A nanobody against a YdcF family protein

The target is a YdcF family protein from Acetobacteraceae, possibly a single domain of it. The site lies where helices, strands and loops meet, and it mixes hydrophobic side chains, exposed backbone and a few charges.

Target sequence: MAVIAVKDIRTTPELSDVAVIFGTAVTAEGEPRWALRERLKTGLSLWKNKKATVLMVSGAIEKKNHNQDEAQIMAHWLEKEGVPAQAIMIDSHGNNTWCTAQNTARFFPHRRLIVVTQWFHVARARWALSQFDFQHISAAYPRHFKIIEIWYLFREAIAWPAYMLLK

Starting nanobody: QVQLQESGGGLVQAGGSLRLSCAASGTDFIVNAMGWYRQAPGKEREFVATITRDGRTKYADSVKGRFTISRDNAKNTVYLQMNSLKPEDTAVYYCAVWLVLDPDYPYWGQGTQVTVSS

Here is the predicted structure of the unmutated complex.
Amino acid sequence: MAVIAVKDIRTTPELSDVAVIFGTAVTAEGEPRWALRERLKTGLSLWKNKKATVLMVSGAIEKKNHNQDEAQIMAHWLEKEGVPAQAIMIDSHGNNTWCTAQNTARFFPHRRLIVVTQWFHVARARWALSQFDFQHISAAYPRHFKIIEIWYLFREAIAWPAYMLLK
Amino acid sequence: QVQLQESGGGLVQAGGSLRLSCAASGTDFIVNAMGWYRQAPGKEREFVATITRDGRTKYADSVKGRFTISRDNAKNTVYLQMNSLKPEDTAVYYCAVWLVLDPDYPYWGQGTQVTVSS
């Protein structure tokens, strides 16, 4: 548990082709909740600083998100912040970390990637992408910390063995 | 390497309709945004319409309500339905295609002439 979390905390973003922003919760009104907004701000900063030229936004359309397209909400937010639409690649079928990795490999085979998600998720996201022959995967995560994220670290540690077996 | 094939231009009376098509073909590319620009004689190329991969559209004010852009992602083809054509719509219409990893520089078609007579 701590070994995986410590390793991923020390990763930094490297010059890449694509920043892959993993989706999470949205409101019933179609707005990013705090965690997603922090991911979007992180990805926006990478684009503004030329660390990636393309932003991939990956999310799902599920009943738990009020049947809203998370990826489209993410794209809309980035466009309002000045990212041109042609620099945004939308994946509306990123139902889980593995699906996002699979779709990323379909759209951007062999490209250099930056994974953008919360720190407690980085290890699993990088591992999933590494299974699709990506050789250069760095990470960027929001620097804000909440107590609930300790619980998410615990969940990641429990889920890791099952995730590797079940893919 | 992307090749663009435009079609659908021609001569039409004012008030008439035309449908332009542009198909992108080639190997080892993924199309993101597609669109149309036009250039009338003696003028600079101007924006007409764009459509993203997920279907979001944008139109120049001069064509809004009369032109409709659409695309077929399986065929990498963009369409421009032009209704209620006016003589001032006379121009060479150019297809523009943005590849996913080249967002700053579209690929341009050769252009198709649209002429609207009074």

Residues are numbered sequentially along each chain, not by an antibody scheme. All structures and binding effects here are computed, not measured.

At the outset, the binder's CDR1 meets target Gln86, Ile88 and Phe107. CDR2 reaches target Glu79, Met89 and Ile90, while CDR3 covers Gln86, Ala87, Phe108 and Arg111. Each round mutates the reference, meaning the best binder so far, and is judged against it.

The first round swaps Asp54Ser into CDR2, which is predicted to impair binding. Asp54 rests against target Ile90, but the serine variant cannot be placed on the target with confidence. The old contact offers no clear reason for this.

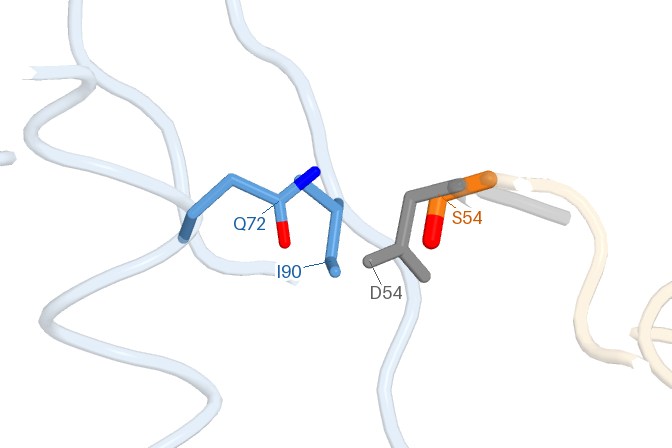
Asp54Ser near target Gln72 and Ile90, with the old side chain in gray, the new one in orange and the target's residues in blue. Only one of the repeated predictions is pictured each time, with dashes for its possible hydrogen bonds; the description keeps to bonds found in a majority of the models.

Round 2 pairs Asn32Asp with Val100Ala, and by the model's reckoning the variant is a weaker binder. Asn32 hydrogen-bonds to the backbone of target Gln86 and Ile88, and Val100 touches target Phe108. Aspartate lacks the amide's hydrogen-bond donor and alanine offers less hydrophobic surface, so either could be responsible. No reliable pose emerges.

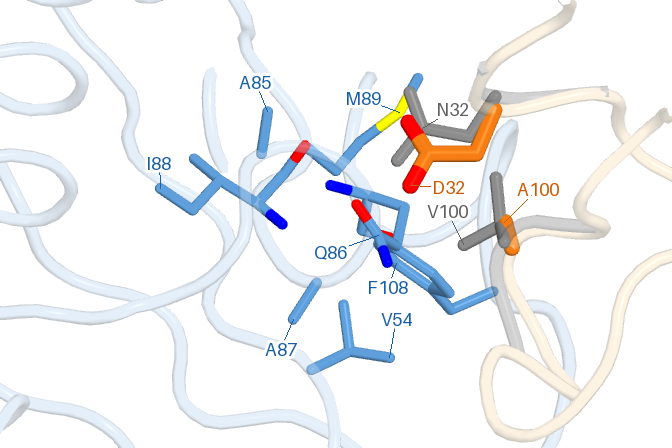
Asn32Asp and Val100Ala laid onto the earlier pose, with target Gln86, Ile88 and Phe108.

Trp98Ser, in round 3, is a predicted loss for binding. The tryptophan in CDR3 lies against target Gln86, offering a broad surface that serine cannot match. The modelled complex becomes uncertain, perhaps because that support is gone.

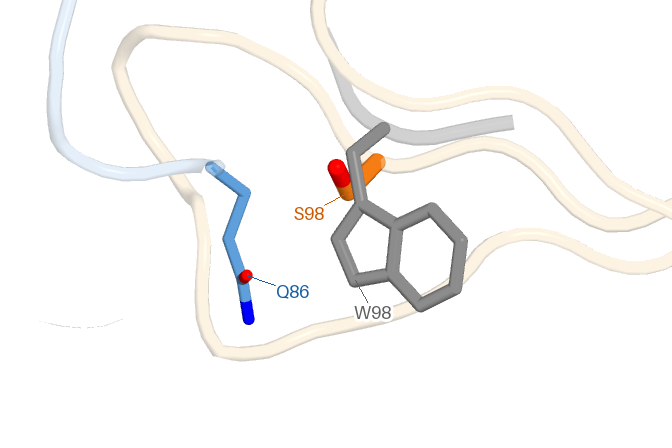
Trp98Ser beside target Gln86.

In round 4, Ile30Phe is computed to be detrimental. Ile30 in CDR1 contacts target Phe107. Two aromatic rings can pair well, but this variant finds no dependable placement, and the larger, flatter side chain may not fit where isoleucine does.

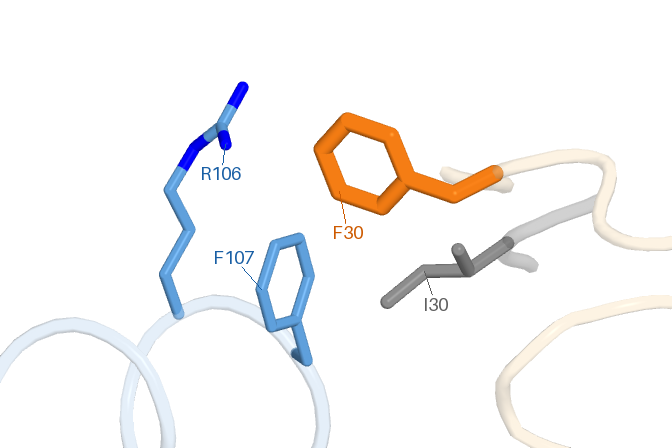
Ile30Phe near target Arg106 and Phe107.

Carrying Arg56Tyr and Pro103Met in round 5, the binder is expected to be weaker than the reference. Arg56 forms a salt bridge with target Glu79, and Pro103 sits against target Gln86 and Ala87. The mutations remove a charge and a backbone restraint together, and with the pose unresolved their effects cannot be separated.

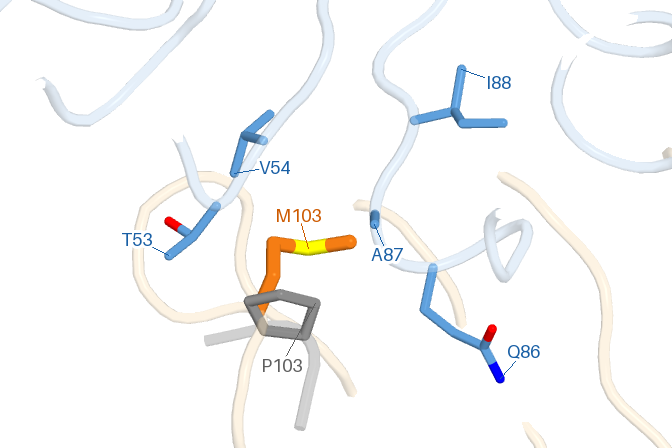
Pro103Met among target Thr53, Val54, Gln86 and Ala87.

Round 6 introduces Thr52Asn, which reduces predicted binding. Thr52 in CDR2 only grazes target Ala85, so that contact does little to explain why the model no longer settles on a complex.

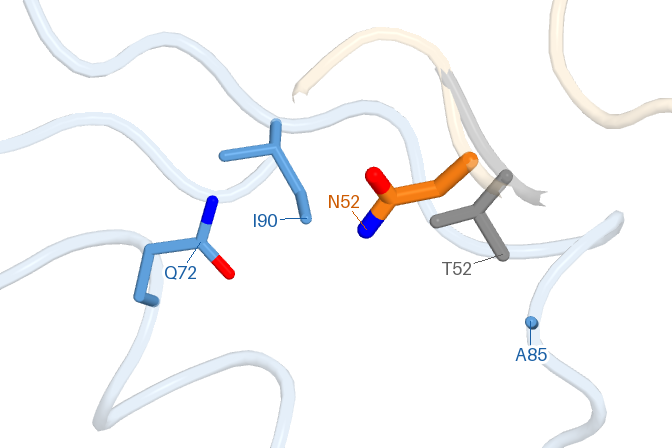
Thr52Asn near target Gln72, Ala85 and Ile90.

The Arg53Leu and Arg56Ser variant of round 7 is modelled as a weaker binder. Arg53 leans on target Met89, a neighbor that should tolerate leucine, whereas serine cannot maintain the salt bridge from Arg56 to target Glu79. Leaving that carboxylate unpaired is a plausible cost, though the new pose is too uncertain to confirm it.

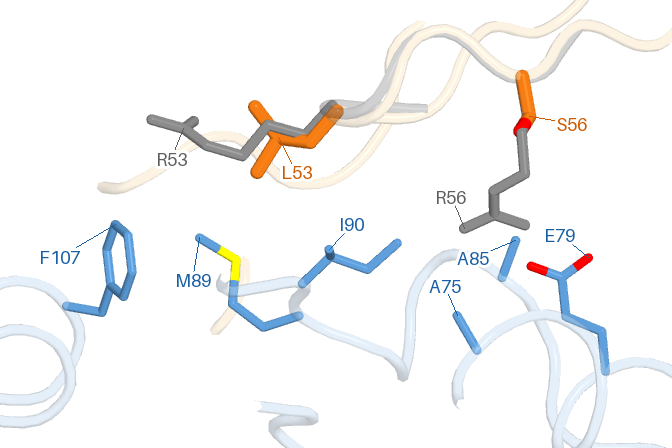
Arg53Leu and Arg56Ser laid onto the earlier pose, with target Glu79, Met89 and Ile90.

In round 8, the model sees Ala33Leu as a gain for binding. Both residues touch target Gln86 from CDR1, but leucine has more surface to bury against it, which probably makes for a snugger fit. This variant becomes the reference.

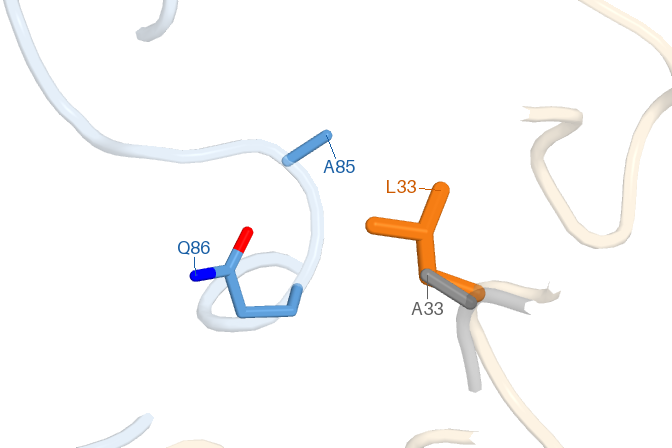
Ala33Leu beside target Ala85 and Gln86.

Round 9 combines Leu33Gln, Arg53Ile, Arg56His and Leu101Tyr, a set predicted to be highly detrimental. The original residues meet, respectively, target Gln86, Met89, Glu79 and the pair Phe108 and Arg111. All three CDRs change at once and no credible pose remains, so the loss cannot be assigned to any one mutation.

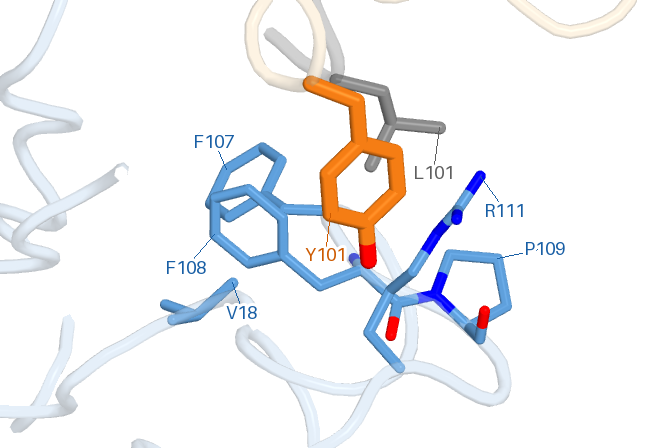
Leu101Tyr laid onto the earlier pose, near target Val18, Phe108 and Arg111.

With Leu101Tyr and Pro103Asn in round 10, the binder is expected to be far weaker than the reference. Leu101 lies on target Phe108 and Arg111, while Pro103 nestles against target Val54, Gln86 and Ala87. Asparagine is more polar and more flexible than proline and might unsettle CDR3, but the variant's placement is unreliable and neither mutation is tested alone.

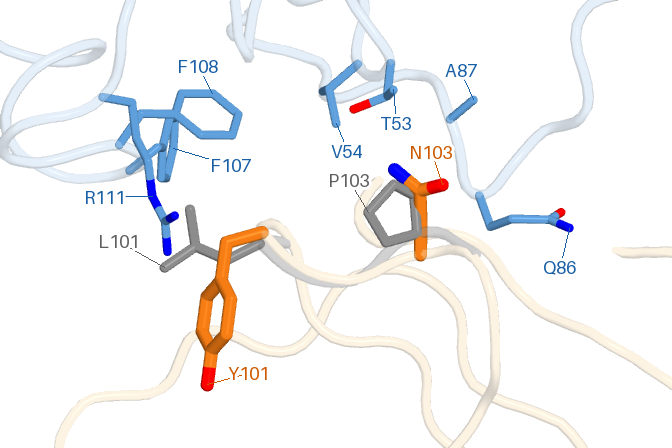
Pro103Asn and Leu101Tyr with target Val54, Gln86, Ala87, Phe108 and Arg111.

Round 11 brings together Arg53Phe, Asp54Ser, Arg56Ile and Leu101Tyr, which boost predicted binding. Phe53 keeps the contact with target Met89 and adds target Phe107, both good partners for an aromatic ring. Asp54, which hydrogen-bonds to target Gln72 in the current reference, gives way to a serine resting on target Ile90. Ile56 now lies against Gln72, and the binder's Lys58 takes over the salt bridge to target Glu79. Tyr101 retains the leucine's partners.

That handover may explain why Arg56 is dispensable here. No single mutation can be credited, and since Asp54Ser loses on its own, its effect either depends on its neighbors or is outweighed by them. All four pass into the new reference.

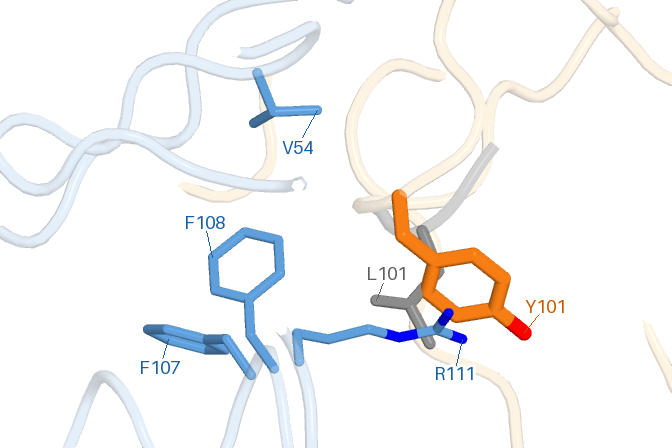
Leu101Tyr near target Val54, Phe107, Phe108 and Arg111.

For round 12, Ile56Val and Tyr101Met give what the model rates a stronger binder. Valine preserves the contact with target Gln72. Met101 keeps target Phe108 and Arg111 and also reaches target Asp17, Val18 and Val54, suggesting that a flexible chain follows this surface better than a rigid ring. The gain belongs to the pair, and both are kept.

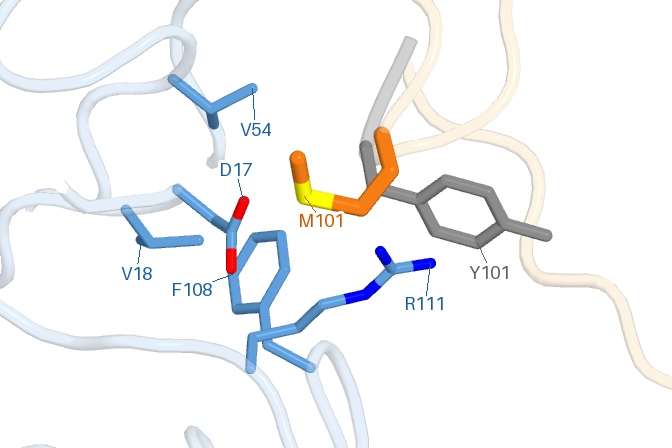
Tyr101Met among target Asp17, Val18, Val54, Phe108 and Arg111.

Val100Leu, in round 13, is a computed gain for binding. Valine touches only target Phe108, whereas leucine, one carbon longer, spans target Met89, Phe107 and Phe108. Fuller coverage of this hydrophobic cluster is the likely reason, and Leu100 joins the reference.

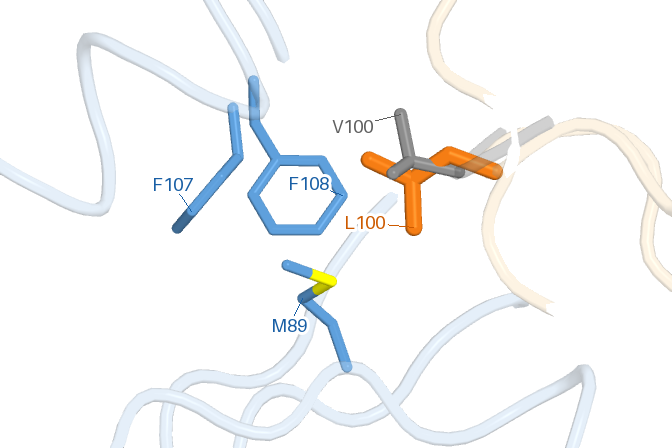
Val100Leu with target Met89, Phe107 and Phe108.

In round 14, Phe29Gln and Asp102Glu are together predicted to be beneficial. Neither position holds a steady contact with the target, before or after. Elsewhere, the binder's Val56 gains target Ile90, and the backbone of Pro103 forms a hydrogen bond to target Gln86. The effect therefore seems indirect, perhaps a shift in how the loops sit. Both mutations are carried forward.

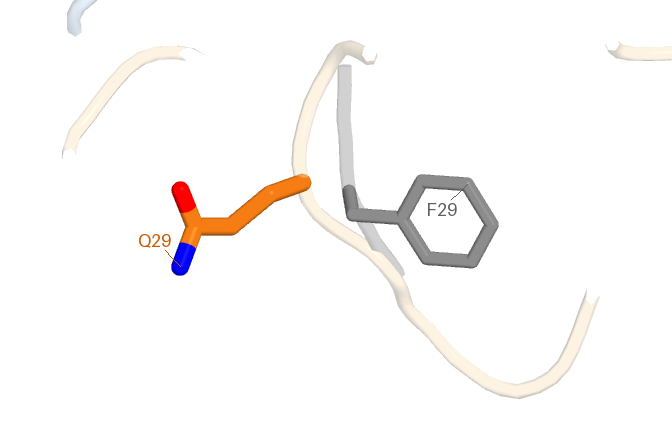
Phe29Gln, with no target residue close enough to be drawn.

Carrying Ser54Lys in round 15, the binder is expected to be much weaker. Lysine still meets target Ile90, as serine does, but the binder's Val56 loses that residue and Leu33 loses target Ala85. A long, charged side chain may push the neighboring residues off the surface. Ser54 stays.

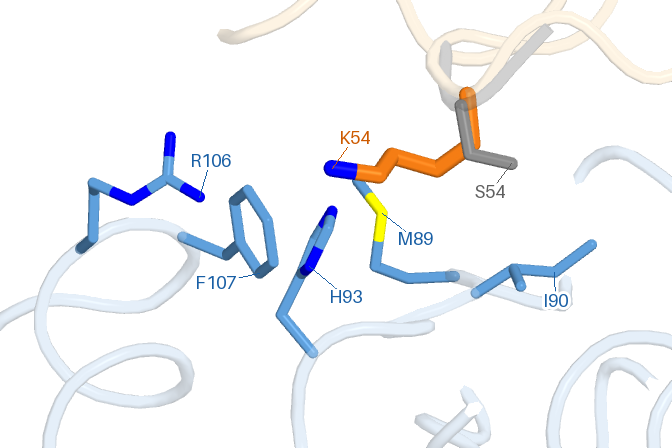
Ser54Lys near target Met89, Ile90, His93 and Arg106.

Round 16 swaps in Ser54Asn and Met101Asp, which sharply impair modelled binding. Asn54 remains on target Ile90. Asp101 forms a salt bridge with target Arg111 but gives up methionine's packing against target Asp17, Val18, Val54 and Phe108. One exposed ion pair probably cannot repay so much lost surface, although the asparagine may share the blame.

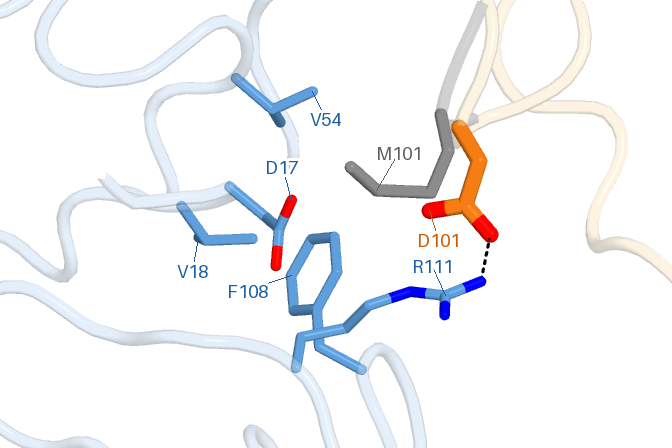
Met101Asp among target Asp17, Val18, Val54, Phe108 and Arg111.

By the model's reckoning, the Leu33Met variant of round 17 is a weaker binder. Methionine touches target Ala85 and Gln86 just as leucine does, yet the binder's Val56 parts from target Gln72 and Ile90. Leucine's branched shape may help seat the adjacent CDR2.

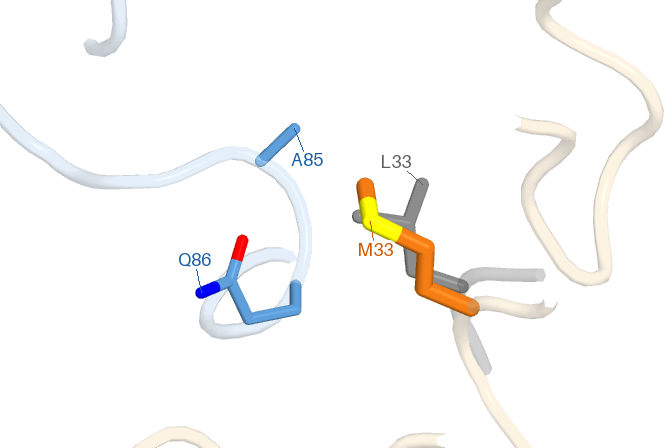
Leu33Met beside target Ala85 and Gln86.

Asn32Gly, in round 18, is a large predicted loss. Glycine has no side chain with which to reproduce the asparagine's hydrogen bonds to the backbone of target Gln86 and Ile88, and it also loosens the loop. The complex can no longer be modelled with confidence, which suggests that these bonds anchor CDR1.

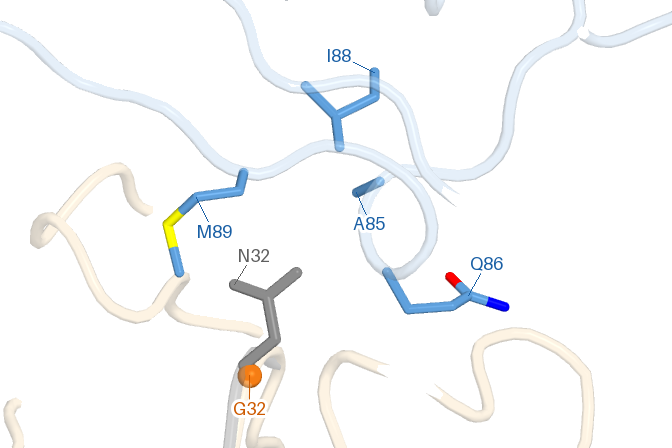
Asn32Gly laid onto the earlier pose, with target Ala85, Gln86, Ile88 and Met89.

The best design overall is the reference established in round 14. It differs from the start by Phe29Gln, Ala33Leu, Arg53Phe, Asp54Ser, Arg56Val, Val100Leu, Leu101Met and Asp102Glu. It is predicted to bind far better than the starting nanobody, and its modelled interface is confident.

Final nanobody: QVQLQESGGGLVQAGGSLRLSCAASGTDQIVNLMGWYRQAPGKEREFVATITFSGVTKYADSVKGRFTISRDNAKNTVYLQMNSLKPEDTAVYYCAVWLLMEPDYPYWGQGTQVTVSS

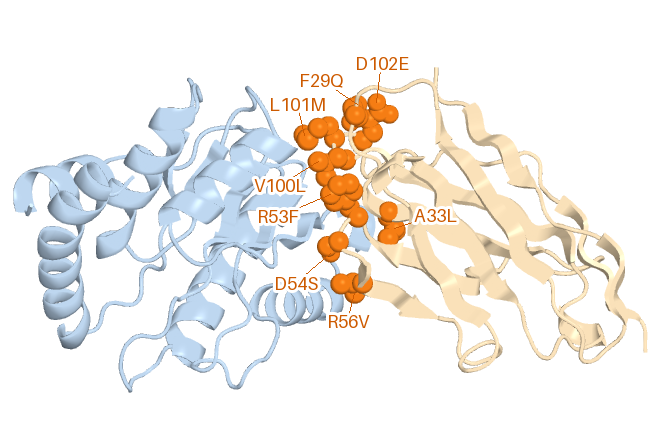
The final complex, with the target in pale blue, the binder in pale orange and the side chains that differ from the start as orange spheres.

For this target, the predictions favor a polar anchor surrounded by well-fitted hydrophobic side chains. The anchor is the binder's Asn32, bonded to the backbone of target Gln86 and Ile88, with Leu33, Trp98 and Pro103 enclosing Gln86. The target's Met89, Phe107 and Phe108 cluster is best served by Ile30, Phe53 and Leu100, and the adjoining patch around target Val18 and Val54 by the flexible Met101. In the final CDR2, the compact Ser54 and Val56 lie on target Ile90, while Lys58 supplies a positive charge for target Glu79.

The predictions argue against removing the amide at binder position 32, shrinking Trp98, or placing phenylalanine at 30, methionine at 33, asparagine at 52 or lysine at 54. Less firmly, because the evidence comes from combined mutations, they also disfavor replacing Pro103, leaving target Glu79 without a partner, and trading the packing at binder position 101 for a salt bridge.